Side-chain replacements in a nanobody against a contact-dependent growth inhibition immunity protein

Target, an immunity protein from Actinomycetes: MTTVDPTRSLEDLEGHHWGEAPDGATRLVATAHGLRRKPIGELTVEDLRLLISQRVGLFHLVPIALDVLQNDPMAEGDMYEGDLLRAVLRSGPDFWAANTDLLQRLHTVIDAIADPPKWLTTDLLPALESP

Starting nanobody: QVQLQESGGGLVQAGGSLRLSCTASGRTYLIETIGWFRQAPGKDREFVAAIAWRGSRTDNAGSVKGRFTISRDNAKNTVYLQMNSLKPEDTAVYYCAASELDPYPTEEEVDYWGQGTQVTVSS

The target site includes Thr26, Arg27 and Leu28, a loop carrying Asp78, Met79 and Tyr80, and helical residues such as Arg86 and Trp119. The nanobody, numbered sequentially along its chain, meets it with all three CDR loops. All structures and binding effects here are computed estimates that experiments would have to confirm. Each candidate is compared with the parent, the best design so far, and replacements always refer to the nanobody.

The first candidate is L30Y+R54H. Leu30 in CDR1 grazes the target's Arg86 and Arg90, while Arg54 in CDR2 hydrogen-bonds to Tyr80 and lies against Tyr80, Arg86 and Trp119. The candidate ranks lower. It has no reliably modelled pose, and neither replacement can be singled out.

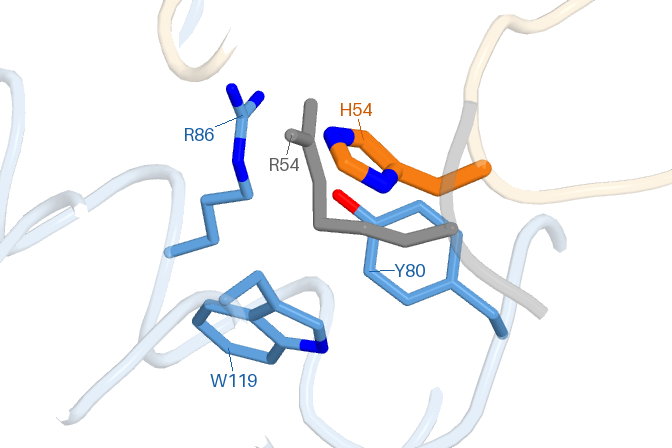
R54H beside target Tyr80, Arg86 and Trp119, with the old side chain gray, the new one orange and target residues blue. Throughout, dashed lines are the polar contacts of just the one model drawn; the text goes by what most predictions agree on, which may be fewer bonds.

P103S replaces a CDR3 proline resting on the target's Met79. This is expected to be a weaker binder. Its placement is uncertain, but serine plausibly gives up both a nonpolar contact and the ring's restraint on the loop.

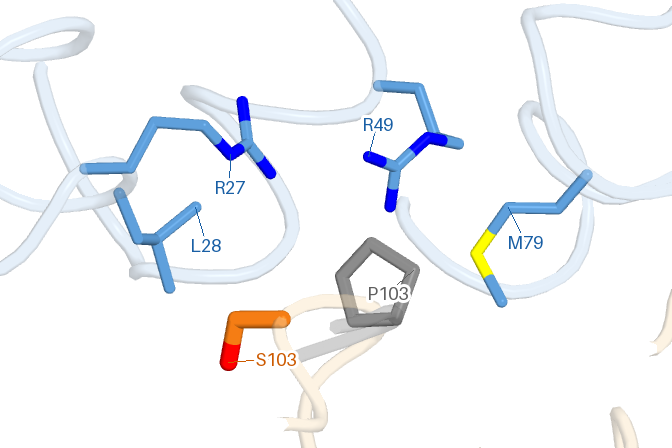
P103S laid onto the parent's pose, near target Arg27, Leu28, Arg49 and Met79.

E32R reverses the charge of a CDR1 glutamate that touches the target's Met79, hydrogen-bonds to Tyr80 and forms a salt bridge with Arg86. It comes out far behind in the prediction. No dependable pose emerges, probably because attraction to Arg86 becomes repulsion.

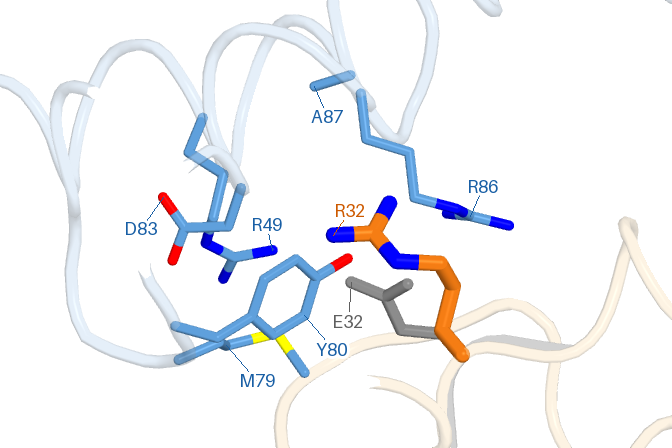
E32R laid onto the parent's pose, near target Arg49, Met79, Tyr80 and Arg86.

L30Y+T33S changes Leu30, at the fringe of the target's Arg86 and Arg90, and Thr33, which has no consistent target contact. The pair ranks lower. With the pose unresolved, contacts offer no explanation.

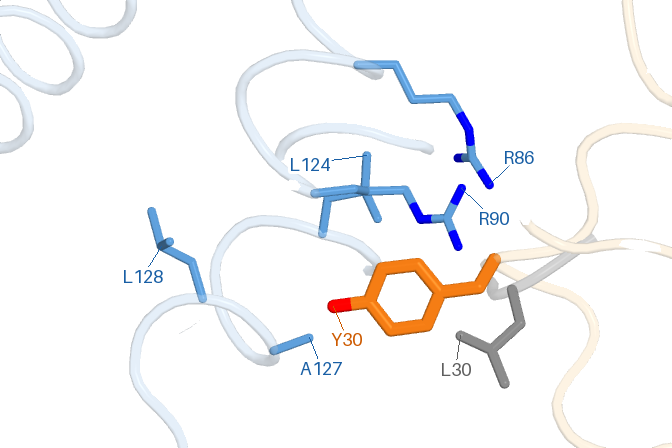
L30Y near target Arg86, Arg90 and Leu124.

L30I+R54I puts isoleucine in place of both the peripheral Leu30 and Arg54, the partner of target Tyr80, Arg86 and Trp119. A weaker binder is expected. The pose is uncertain, though isoleucine cannot supply arginine's reach or side-chain hydrogen bonds.

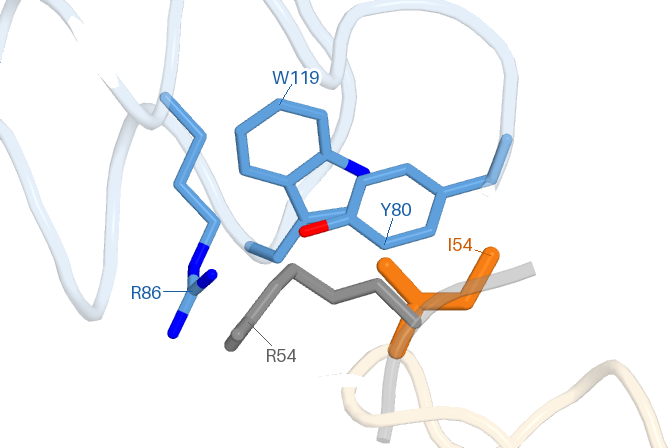
R54I beside target Tyr80, Arg86 and Trp119.

L30S+R57L alters Leu30 along with Arg57, a CDR2 residue that brushes the target's Asp78 and Met79. The prediction puts it behind, without a trustworthy pose. Losing positive charge near Asp78 could matter, but so could shrinking Leu30.

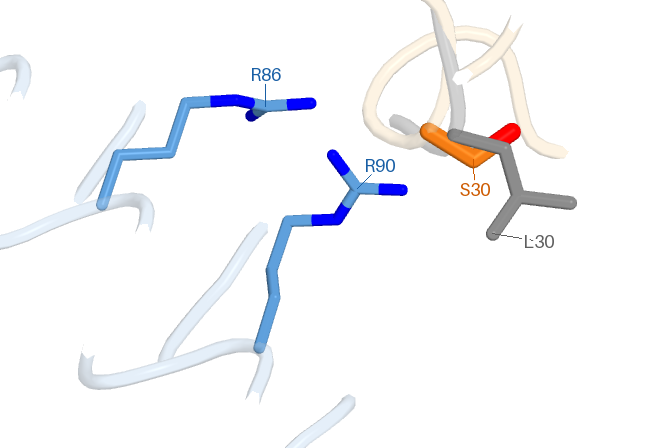
L30S near target Arg86 and Arg90.

T106E lengthens and charges a CDR3 residue that only just reaches the target's Thr26. It ranks far higher and becomes the parent. Glu106 lies against Thr26 and Arg27 and hydrogen-bonds to the Arg27 backbone. The longer side chain probably spans a gap that threonine leaves open, with a charge suited to the neighboring arginine.

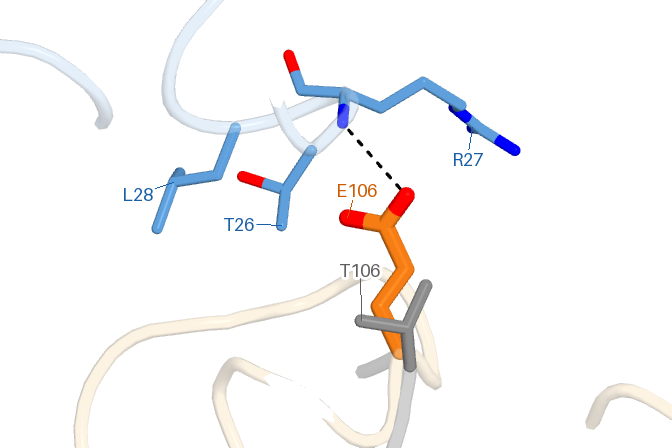
T106E beside target Thr26, Arg27 and Leu28.

R54L+G55P replaces Arg54, still against target Tyr80, Arg86 and Trp119, and Gly55, which skims Tyr80. This candidate is expected to be a much weaker binder. It cannot be placed reliably. Proline may distort the CDR2 turn, but its effect is inseparable from the loss of arginine.

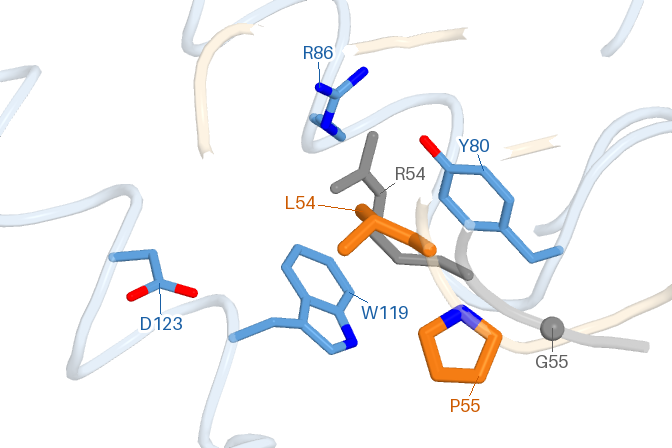
R54L+G55P near target Tyr80, Arg86, Trp119 and Asp123.

Y29S+R54Y pairs a change at Arg54 with one at Tyr29 in CDR1, which touches the target's Asp123 and Pro126 and hydrogen-bonds through its backbone to Arg86. It ranks lower. Ser29 keeps the backbone bond but loses Pro126, while Tyr54 keeps the arginine's packing partners and bonds to Asp123 instead of Tyr80. The binder's Glu32 also leaves Tyr80, so new polar contacts elsewhere along CDR1 may reflect a less favorable seating.

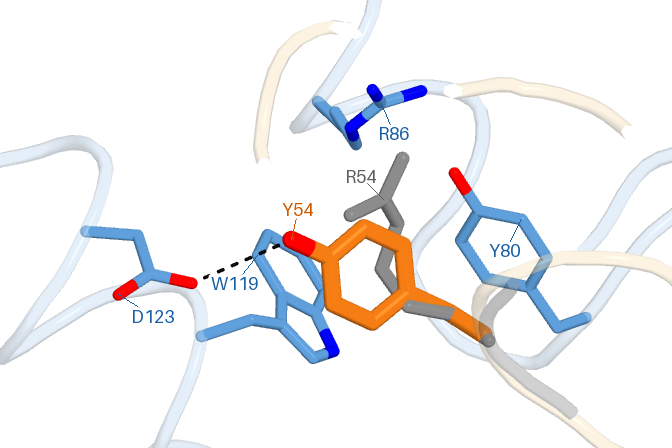
R54Y among target Tyr80, Arg86, Trp119 and Asp123.

Y29W+R57L enlarges the ring next to target Asp123 and Pro126 and removes the arginine near Asp78 and Met79. The result falls far behind in the prediction. Trp29 keeps the backbone bond and trades Pro126 for Leu124, and Leu57 merely grazes Asp78. The binder's Arg54 loses its bond to Tyr80 and its Asp102 leaves Leu28, suggesting a shift that either replacement could cause.

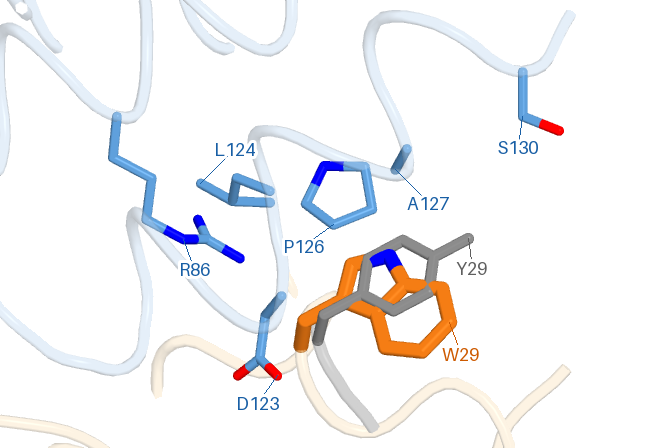
Y29W near target Arg86, Asp123, Leu124 and Pro126.

A52V+D102G changes Ala52 in CDR2, in faint contact with the target's Met79, and Asp102 in CDR3, which rests on Leu28. The pair comes out ahead in the prediction and is the new parent, with Glu106 retained. Val52 now presses on Met79, Gly102 makes only light contacts, and the binder's Leu101 settles onto target Leu28 and Ser53. Valine may fill a nonpolar gap, and glycine may make room while removing a charge from beside leucine. Their separate contributions are unknown.

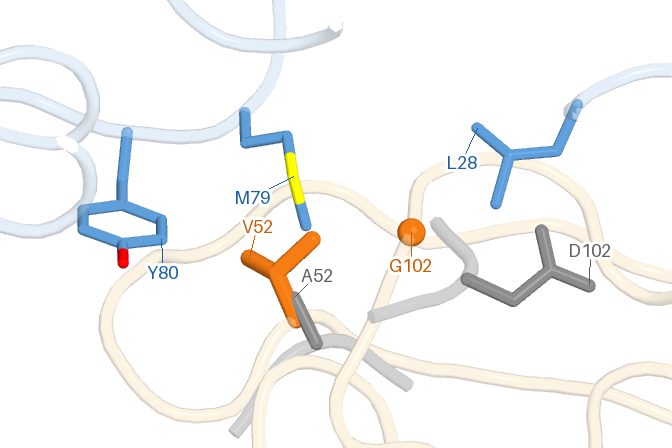
A52V+D102G with target Leu28, Met79 and Tyr80.

G102I+E106Q adds bulk at Gly102, lightly touching target Leu28, Arg49 and Met79, and neutralizes Glu106, which lies on Thr26 and Arg27. It ranks far lower. Ile102 contacts Leu28, and Gln106 keeps the bond to the Arg27 backbone but loses Thr26. The binder's Tyr104 stops packing against Arg27 and Leu28. Crowding in CDR3, the lost charge, or both could be responsible.

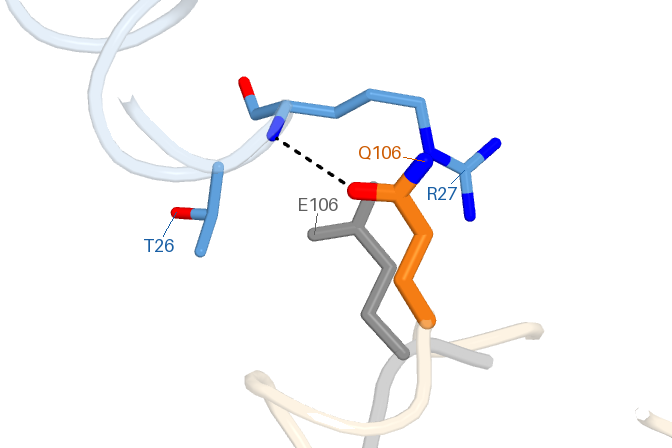
E106Q beside target Thr26 and Arg27.

R54Y alone replaces an arginine that, in this parent, lies against target Tyr80, Arg86 and Trp119 without bonding to Tyr80. A much weaker binder is expected. Tyr54 keeps those neighbors and bonds to Asp123, but the binder's Glu32 loses packing on Tyr80 and Arg86, and its Arg57 loses a bond to the Asp78 backbone. Although new salt bridges appear and a like-charge pairing with Arg86 disappears, the ring seems to unsettle the surrounding fit.

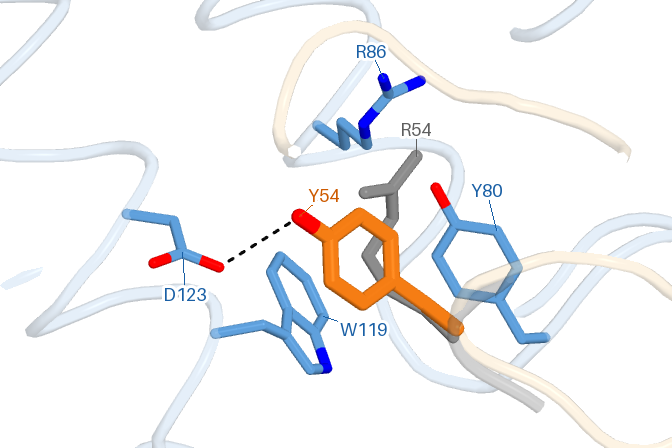
R54Y with target Tyr80, Arg86, Trp119 and Asp123.

G102V+E106H revisits the glycine near target Leu28 and the glutamate bonded to the Arg27 backbone. The prediction leaves it far behind. Val102 makes only glancing contacts, and His106 bonds to Arg27 but leaves Thr26. The binder's Tyr104 again loses its packing, and its Glu109 no longer bonds to Thr26. A hydrogen bond from position 106 apparently does not suffice, though the valine may be to blame.

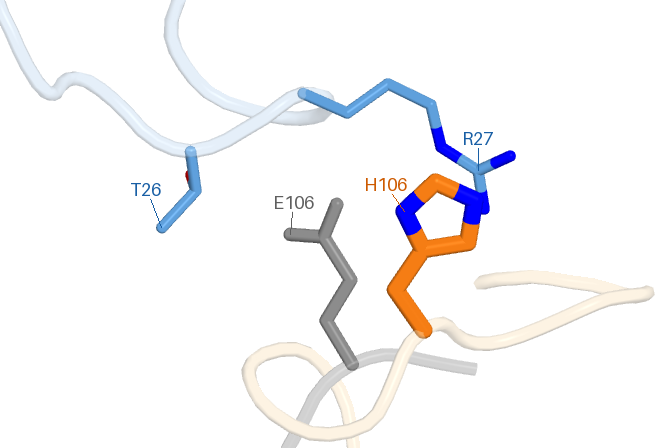
E106H beside target Thr26 and Arg27.

R54V puts a short, branched side chain where arginine meets target Tyr80, Arg86 and Trp119. This ranks far lower. Val54 still touches these residues, but the binder's Glu32 loses packing on Arg86, and its Leu101 comes off Leu28 and Ser53. As with tyrosine, the cost appears to lie in the wider interface.

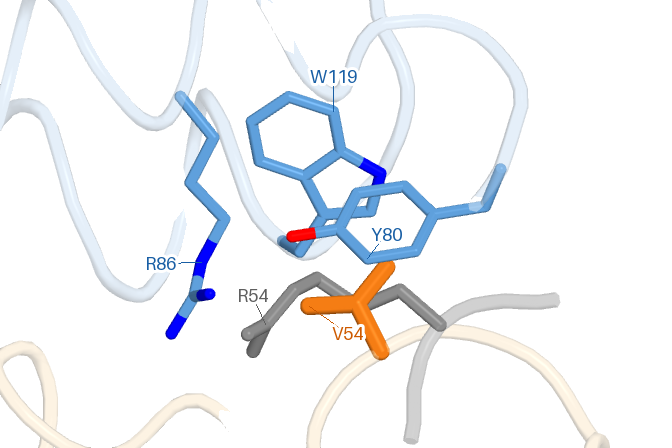
R54V beside target Tyr80, Arg86 and Trp119.

I31A trims a CDR1 residue in marginal contact with the target's Arg86. It is expected to be a weaker binder. Ala31 is just as marginal, and the binder's Leu101 loses target Ser53. Contacts explain little here, although isoleucine may support the loop's shape.

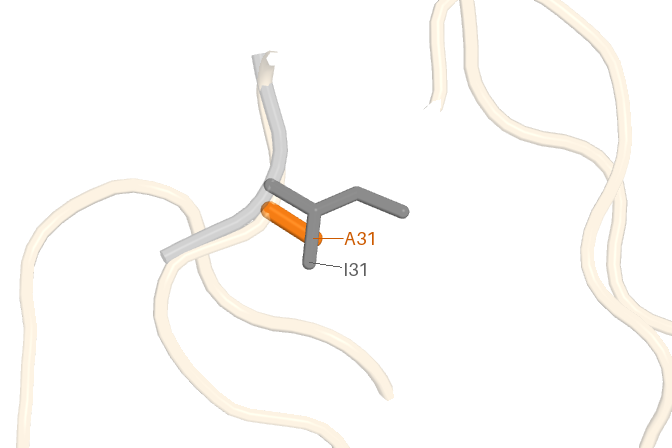
I31A, with no target residue close enough to be drawn.

P103L+E109L replaces the proline on target Met79 and a CDR3 glutamate that hydrogen-bonds to Thr26 and touches Thr26 and Leu28. It comes out behind in the prediction. Leu103 scarcely reaches Met79, and Leu109 keeps the packing without the bond. The binder's Glu106 gains a salt bridge to Arg27, but its Leu101 leaves Ser53 and Gln54. Either replacement could have loosened CDR3.

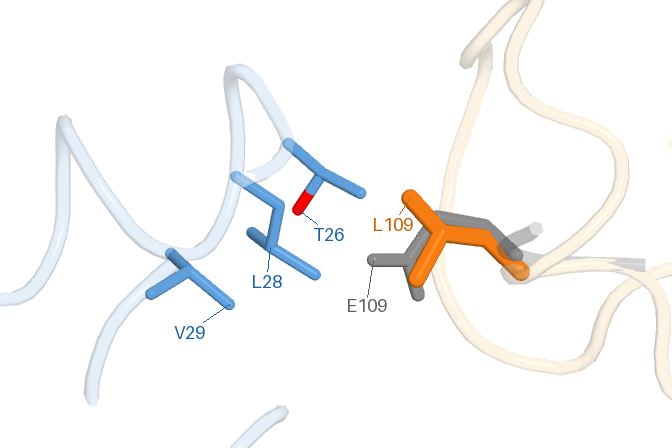
E109L near target Thr26, Leu28 and Val29.

The best design carries A52V+D102G+T106E. It ranks far higher than the start, and its interface is predicted with confidence.

Final nanobody: QVQLQESGGGLVQAGGSLRLSCTASGRTYLIETIGWFRQAPGKDREFVAAIVWRGSRTDNAGSVKGRFTISRDNAKNTVYLQMNSLKPEDTAVYYCAASELGPYPEEEEVDYWGQGTQVTVSS

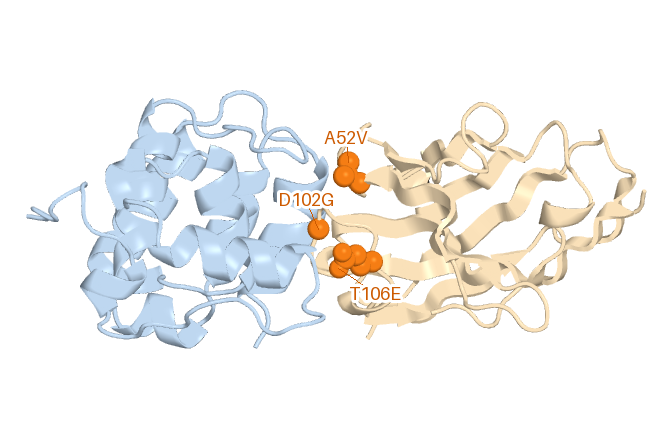
The final complex, with the target pale blue, the nanobody pale orange and the side chains that differ from the start as orange spheres.

Against the target's Thr26, Arg27 and Leu28, the predictions favor a CDR3 with long acidic side chains. Glu106 is the clearest single gain, and Glu109 bonds to Thr26 alongside the packing of Tyr104 and Glu108. Around target Leu28 and Met79 they favor compact nonpolar contacts from Val52, Leu101 and Pro103, with glycine at 102, although Val52 and Gly102 are supported only as a pair.

At the target's Tyr80, Arg86 and Trp119, the predictions favor an acid at binder position 32 and arginine at 54, despite its like charge with Arg86. Tyr29 and Arg57, which bond to Arg86 and the Asp78 backbone respectively, are reasonable to keep, as is Ile31. The clearest things to avoid are a positive charge at 32, tyrosine or valine at 54, and serine at 103. Bulk at 102 combined with loss of the acid at 106 is also strongly disfavored, even when new hydrogen bonds form.